Substitutions in a minibinder against a Sarcina chemotaxis protein

The target is a chemotaxis protein from an unclassified Sarcina, or possibly one domain of it: MSATIINFGENPSDASKHSKQKKSSADYRKELQEVIDLVRSAKNNLGQLTLHLEAEFPDADALDGALEALDDAIDIMEDTLDDIE

The starting design is a 91-residue minibinder: MSLLSEIAEGLKDAVKEFGPKSSETKKLLLSAADSFIEIADKVSDKKEVIIAAIEALEDIVKVLAKILKGSEELKDIYEDLLSLKKAVLSS

Predicted starting complex, target first:
């Protein structure tokens, strides 16, 4: 599918670093959401590992701190996302 | 490639060579490391995310060290993560 993208006030094909164009709120929301999704996926994978290790090695509860740190990062980013128009 | 992703790749290599014999546990370890490599490759400006990723890798290394009863490679990886964490916190 080849589609012509016509954008009011945006450059759909340009690299942003040369133009120095200020990101819109919608662009920033999308980028932040992508980071949130990556961190949540990592947290889910770590959580699956934690459950498996706890079943196999009873002393393997050392990952709880890491899971909490990932949750805290997600919470901060979600609060930031809610503050964006 | 970021320094964090280089360290996480080293952890993957250690898991493949010296990791647990259970194929499911090894698969989950590699999958978790891959997730943090993706974060390291795609997220460079969110210090709290980078610190959380470093701390998760530190904890994975600690658990592996208990399972494998230590190794010099795991000790080296842990020390690299500590140094990187200090550098990120100082920036």
């Amino acid at each position: 599918m080849s589609a012509t993208i016509i954008n009011f006030g945006e450059n759909p094909s340009d690299a942003s670093k040369h133009s120095k164009q200020k990101k819109s709120s919608a662009d920033y929301r999308k980028e932040l959401q992508e980071v949130i999704d990556l961190v949540r996926s990592a947290k889910n994978n770590l959580g699956q590992l934690t459950l498996h290790l706890e079943a196999e090695f009873p002393d393997a509860d050392a990952l709880d701190g890491a899971l909490e740190a990932l949750d805290d990062a997600i919470d901060i980013m979600e609060d930031t996302l809610d503050d964006i128009e | 490639m970021s320094l964090l992703s280089e360290i996480a790749e080293g952890l993957k290599d250690a898991v493949k060579e010296f990791g647990p014999k259970s194929s499911e546990t090894k698969k989950l370890l590699l999958s978790a490391a891959d997730s943090f490599i993706e974060i390291a490759d795609k997220v460079s400006d969110k210090k709290e995310v980078i610190i959380a990723a470093i701390e998760a890798l530190e904890d994975i290394v600690k658990v592996l060290a208990k399972i494998l009863k230590g190794s010099e490679e795991l000790k080296d990886i842990y020390e690299d993560l500590l140094s990187l964490k200090k550098a990120v916190l100082s920036s």

The site is a mostly helical stretch of the target from L32 to M77. Hydrophobic residues such as V35, L38, V39, L46, L49, L63 and L70 lie alongside polar ones such as N45, H52, E56 and D72. The binder meets it mainly with helices 2 and 3. All structures and effects on binding described here are computed, and none comes from a laboratory test. Each step makes substitutions in the best design so far, called the reference, and is compared with it.

Step 1 is S35D, with which predicted binding improves. Like the serine, the aspartate on helix 2 rests against target A42 and hydrogen bonds to target N45. A carboxylate may be the stronger acceptor for that amide, although a new hydrogen bond from binder S22 to target E56 could also contribute. This variant becomes the reference.

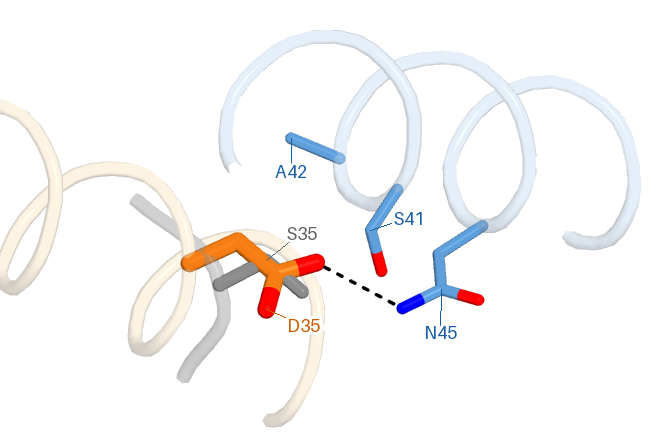
S35D beside target S41, A42 and N45, with the old side chain gray, the new one orange and target residues blue. Throughout, dashed lines are the polar contacts of just the one model drawn; only those that persist from model to model count as bonds in the text.

In step 2, the predicted change in binding for E24T/V49L/D59F is a large decrease. In the reference, binder E24 lies against target H52, binder V49 against target M77, and binder D59 against target L63 and A66, with a hydrogen bond to the A66 backbone. The variant has no reliable bound structure, and the loss cannot be assigned to one substitution. The reference stands.

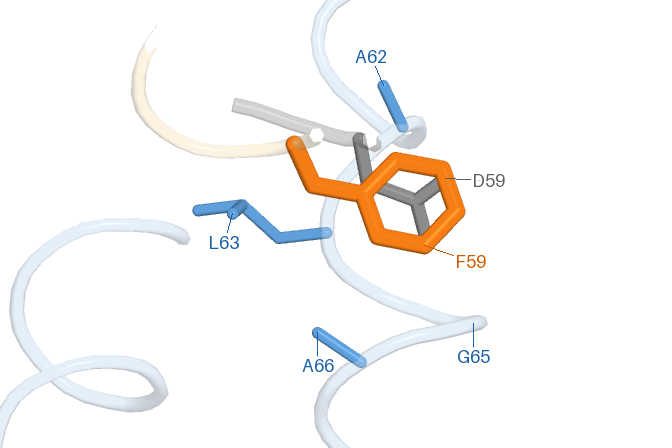
D59F with target A62, L63, G65 and A66.

Step 3 places K46S in the binder, giving a design predicted to bind less well than the reference. The loop lysine reaches target L32 and M77, probably through its long aliphatic stem, whereas serine makes no lasting contact. Hydrogen bonds from binder S22 and T25 to target E56 also disappear. The lysine stays.

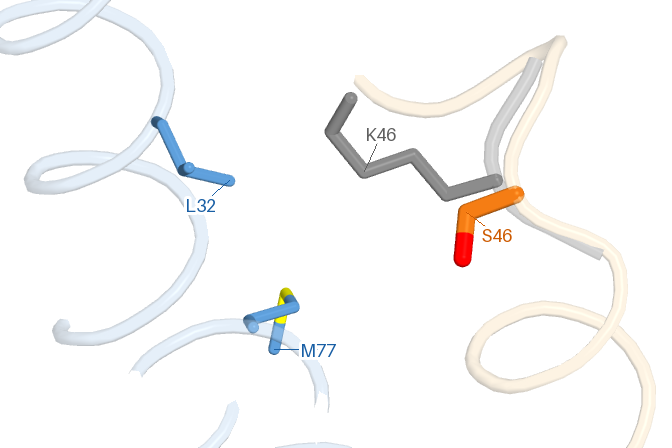
K46S with target L32 and M77.

Taken on its own, E38M in step 4 appears binding-neutral in the model. Either side chain on helix 2 lies against target L38, so the more hydrophobic one finds no new partner. Binder K42 gains a salt bridge to target E34, while binder S22 loses its bond to target E56. The substitution is not kept.

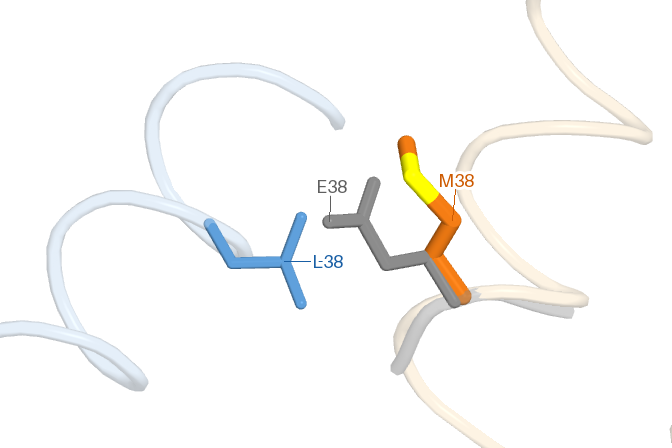
E38M with target L38.

The predicted outcome of step 5, D35E, is a loss of binding. The longer acid retains target A42 and N45, reaches target L38, and adds hydrogen bonds to target S41 and the A42 backbone. Elsewhere, binder F36 gains target L46 and binder K42 leaves target L38. The added contacts do not explain the loss, though the more flexible glutamate may cost more to hold in place. Aspartate remains.

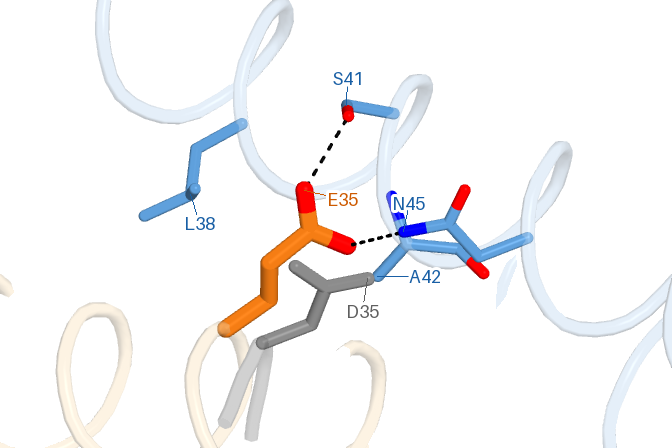
D35E with target L38, S41, A42 and N45.

In step 6, the I60R variant shows greatly reduced predicted binding. The isoleucine on helix 3 sits against target L46, and with arginine the model finds no dependable placement for the binder. A long, charged side chain probably cannot be buried in this hydrophobic part of the interface, and it is discarded.

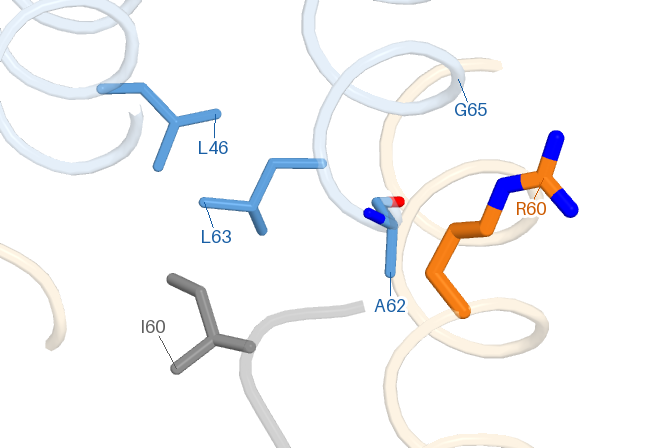
I60R overlaid on the reference pose, with target L46, A62, L63 and G65.

With V49Y, step 7, predicted binding weakens sharply. The valine near the start of helix 3 contacts target M77, while the tyrosine variant yields no trustworthy complex. The space there may be too tight for an aromatic ring. Valine is retained.

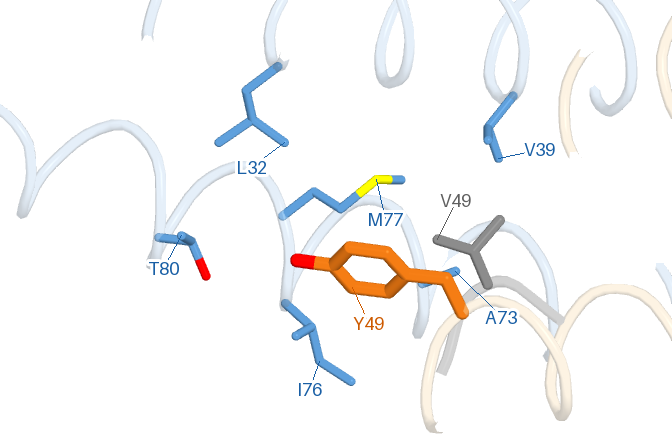
V49Y with target L32, V39, A73, I76, M77 and T80.

For I39L/K42Y/E48R in step 8, the computed change in binding is a steep decrease. Before substitution, binder I39 contacts target L38 and V39, binder K42 contacts target L38, and binder E48 contacts target I76. Afterward the binding mode is uncertain. Reshaping neighboring helix 2 side chains may spoil the fit around target L38, but this step isolates no cause. The set is dropped.

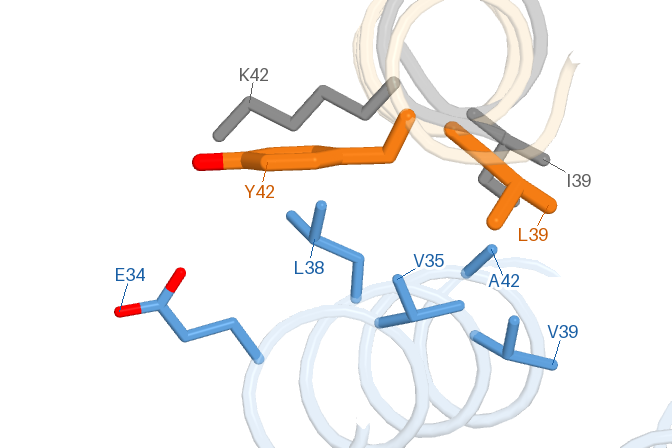
I39L/K42Y with target E34, V35, L38, V39 and A42.

Step 9 puts V43F in the binder, and the model rates it a far poorer binder than the reference. The valine at the end of helix 2 meets target V35. With phenylalanine no convincing complex forms, plausibly because the ring holds the helices apart. The reference is unchanged.

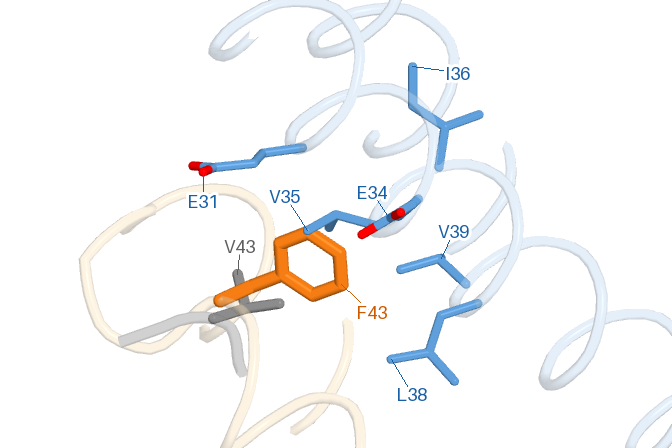
V43F overlaid on the reference pose, with target E31, E34, V35, I36, L38 and V39.

Taken together, T25K/L28R/I39Y in step 10 appear to disfavor binding strongly in the model. Binder T25 had hydrogen bonded to target E56, binder L28 had lain across target Q48, L49 and H52, and binder I39 had covered target L38 and V39. The variant cannot be placed reliably. Added charge and bulk along helix 2 could each be responsible, and none of the substitutions is kept.

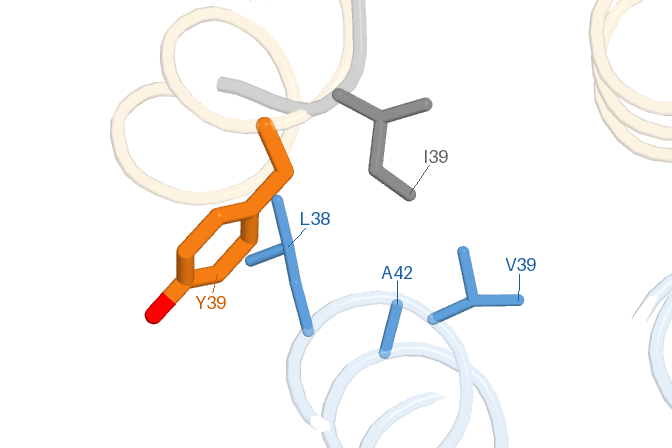
I39Y overlaid on the reference pose, with target L38, V39 and A42.

The predicted outcome of step 11, E48R, is a gain in binding. On helix 3, arginine keeps the glutamate's contact with target I76 and extends to target A73. Its longer stem may cover these residues better, and a positive charge should suit this acidic target, although no salt bridge is seen. The loss in step 8 therefore probably involved I39L or K42Y. The reference now carries S35D/E48R.

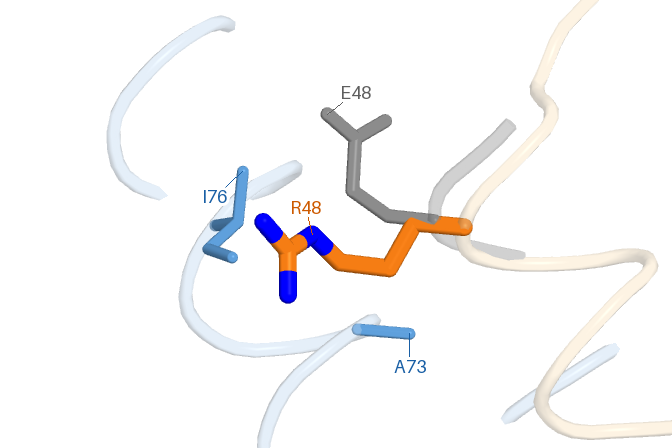
E48R with target A73 and I76.

In step 12, the V49L variant shows much lower predicted binding. Valine contacts target M77, but leucine leaves the complex poorly defined. Together with V49Y, this suggests a space that admits little beyond valine, and V49L alone could account for step 2. Valine again stays.

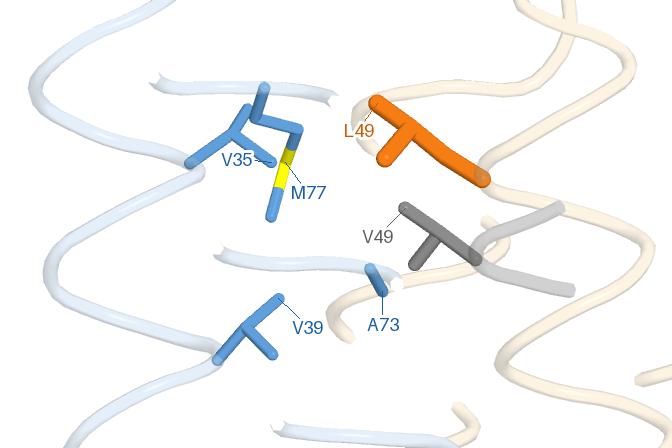
V49L with target V35, V39, A73 and M77.

With K46S, tried on the updated reference in step 13, predicted binding weakens. The lysine here lies against target V35, and serine again keeps no stable contact. Although the lysine's partners differ from step 3, both results suggest that reach matters in this loop. K46 is retained.

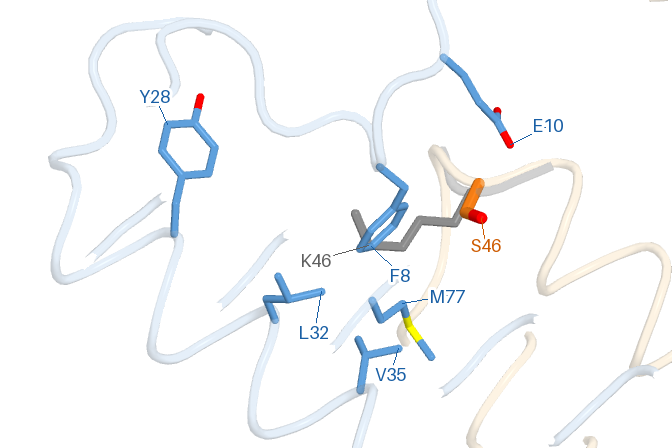
K46S with target F8, E10, Y28, L32, V35 and M77.

In step 14, the predicted change for D59F alone is a large decrease in binding. The ring on helix 3 keeps target L63 and A66 and adds target A62, but the hydrogen bond to the A66 backbone is gone. Binder R48 also loses target A73. In this background the extra packing apparently fails to compensate, and the substitution is not adopted.

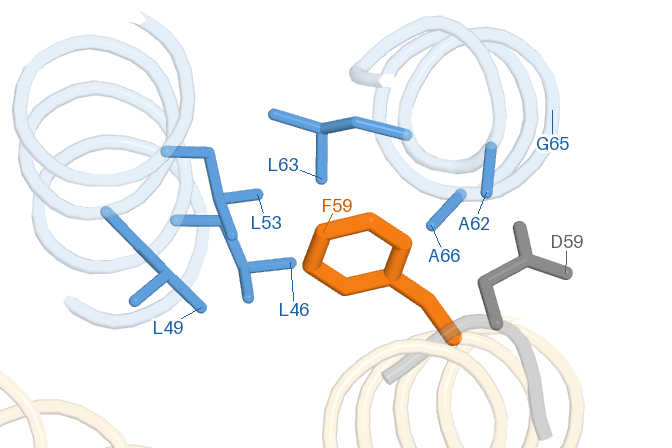
D59F with target L46, L49, L53, A62, L63, G65 and A66.

Step 15 introduces T25A into the binder, which is expected to bind far less well than the reference. The threonine on helix 2 hydrogen bonds to target E56, whereas alanine only grazes target L49 and H52. Binder K46 and R48 lose target V35 and A73, respectively, while binder D35 gains a hydrogen bond to target S41 and binder K42 a salt bridge to target E34. Losing the hydroxyl, the bulk or both may unsettle the fit. Threonine stays.

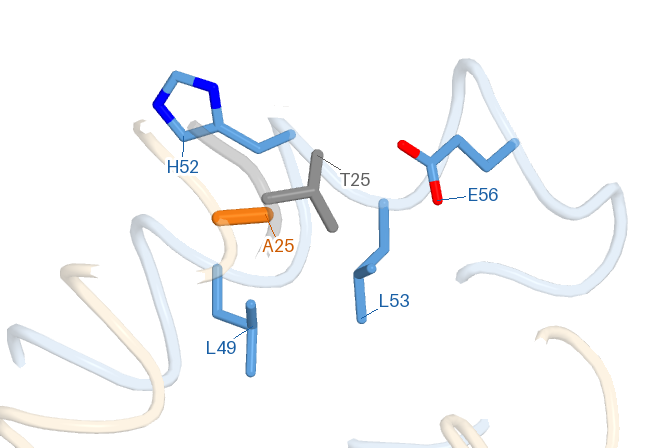
T25A with target L49, H52, L53 and E56.

Taken on its own, P20M in step 16 appears to disfavor binding in the model. The loop proline lies against target F57, and methionine does not hold that contact, although binder I60 gains target L49. Proline's rigid ring probably both shapes the loop and suits the aromatic face. It remains in place.

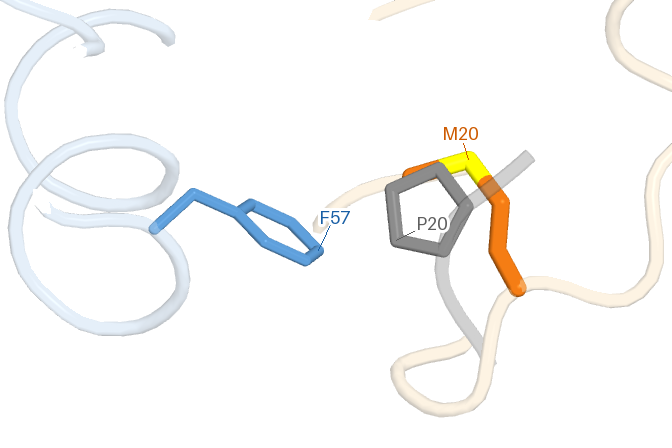
P20M with target F57.

The predicted outcome of step 17, A52K/D59F/L68F, is a gain in binding. On helix 3, A52 had contacted target A69 and L70, while K52 reaches target D72, A73 and I76 and forms a salt bridge with D72. Binder F59 gives up the backbone hydrogen bond and lies over target G65 and A66, whose small size may leave room for a ring. Loop position 68 has no persistent target contact with either residue.

Elsewhere, binder K42, V49 and A56 gain target V35, I76 and A66, respectively. Binder T25 loses its bond to target E56, and binder F36 and V43 leave target A42 and V35. Since D59F alone was unfavorable, its effect may depend on its companions. The salt bridge is a plausible contributor, but no variant isolates it. All three substitutions enter the reference.

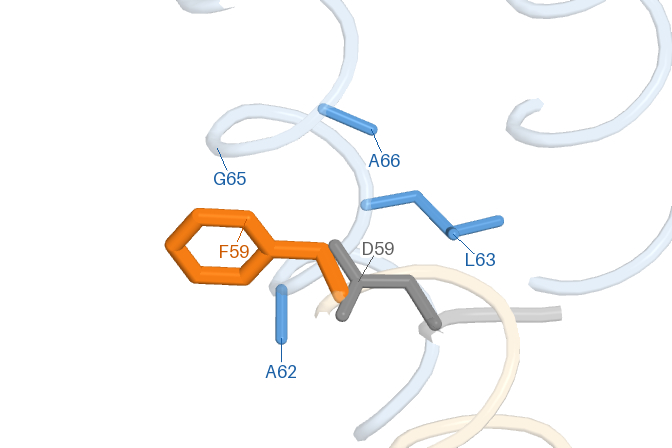
D59F with target A62, L63, G65 and A66.

In step 18, the K42L/E55M/I67M variant shows essentially unchanged predicted binding. Binder L42 keeps target V35 but loses target L38, and position 55 only brushes target A69 before and after. Binder M67 adds target L53 to the isoleucine's contact with target F57, which binder V63 and K66 now also reach. Gains and losses may cancel, and the set is not kept.

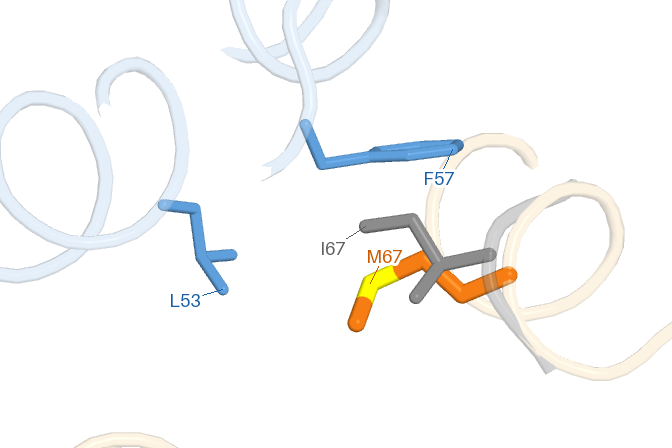
I67M with target L53 and F57.

With S31N, step 19, predicted binding holds steady. The serine on helix 2 makes only glancing contact with target N45, and asparagine makes none that persists. The position seems to contribute little, and the reference stands.

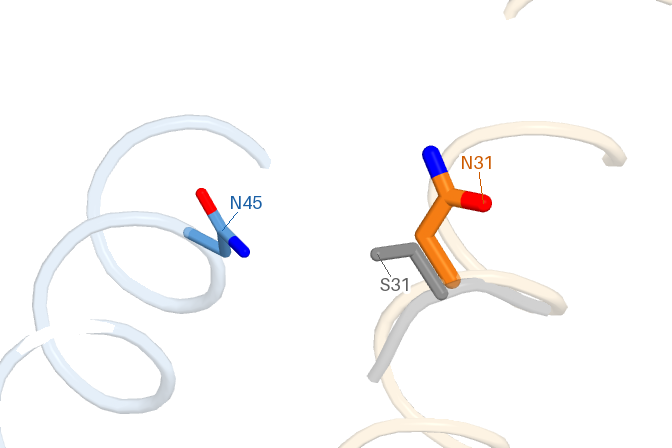
S31N with target N45.

The best design overall is that of step 17, carrying S35D/E48R/A52K/D59F/L68F. It has a confidently modelled interface and is predicted to bind far better than the start.

Its sequence is: MSLLSEIAEGLKDAVKEFGPKSSETKKLLLSAADDFIEIADKVSDKKRVIIKAIEALEFIVKVLAKIFKGSEELKDIYEDLLSLKKAVLSS

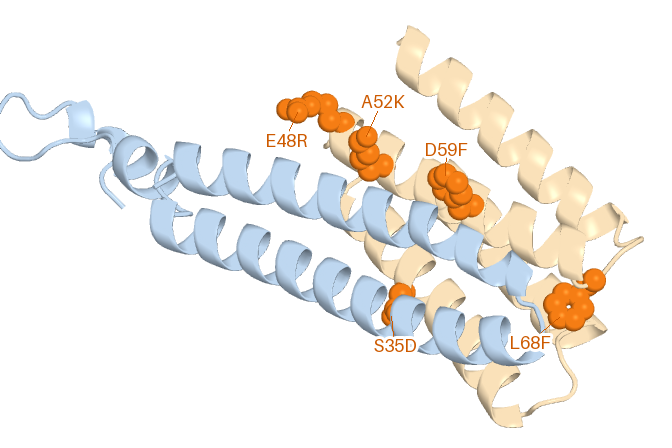
The final complex, with the target pale blue, the binder pale orange and side chains that differ from the start as orange spheres.

The predictions favor a closely fitted hydrophobic center, with binder L28 and L29 on target L49, F36 on target L70, I39 on target L38 and V39, and I60 on target L46 and L63. They favor valine at binder positions 43 and 49, and disfavor aromatic rings at either, leucine at 49 and arginine at 60.

Around that center, they favor a short acid at binder position 35 for target N45 and arginine at 48 over target I76. Lysine at 52, paired with target D72, and phenylalanine at 59 are supported only in combination with each other and L68F. Binder P20, T25 and K46 are best retained, even though T25 ends up against target L53 and the other two are not among the final contacts. The substitutions tried at binder positions 31 and 38, and jointly at 42, 55 and 67, make little predicted difference.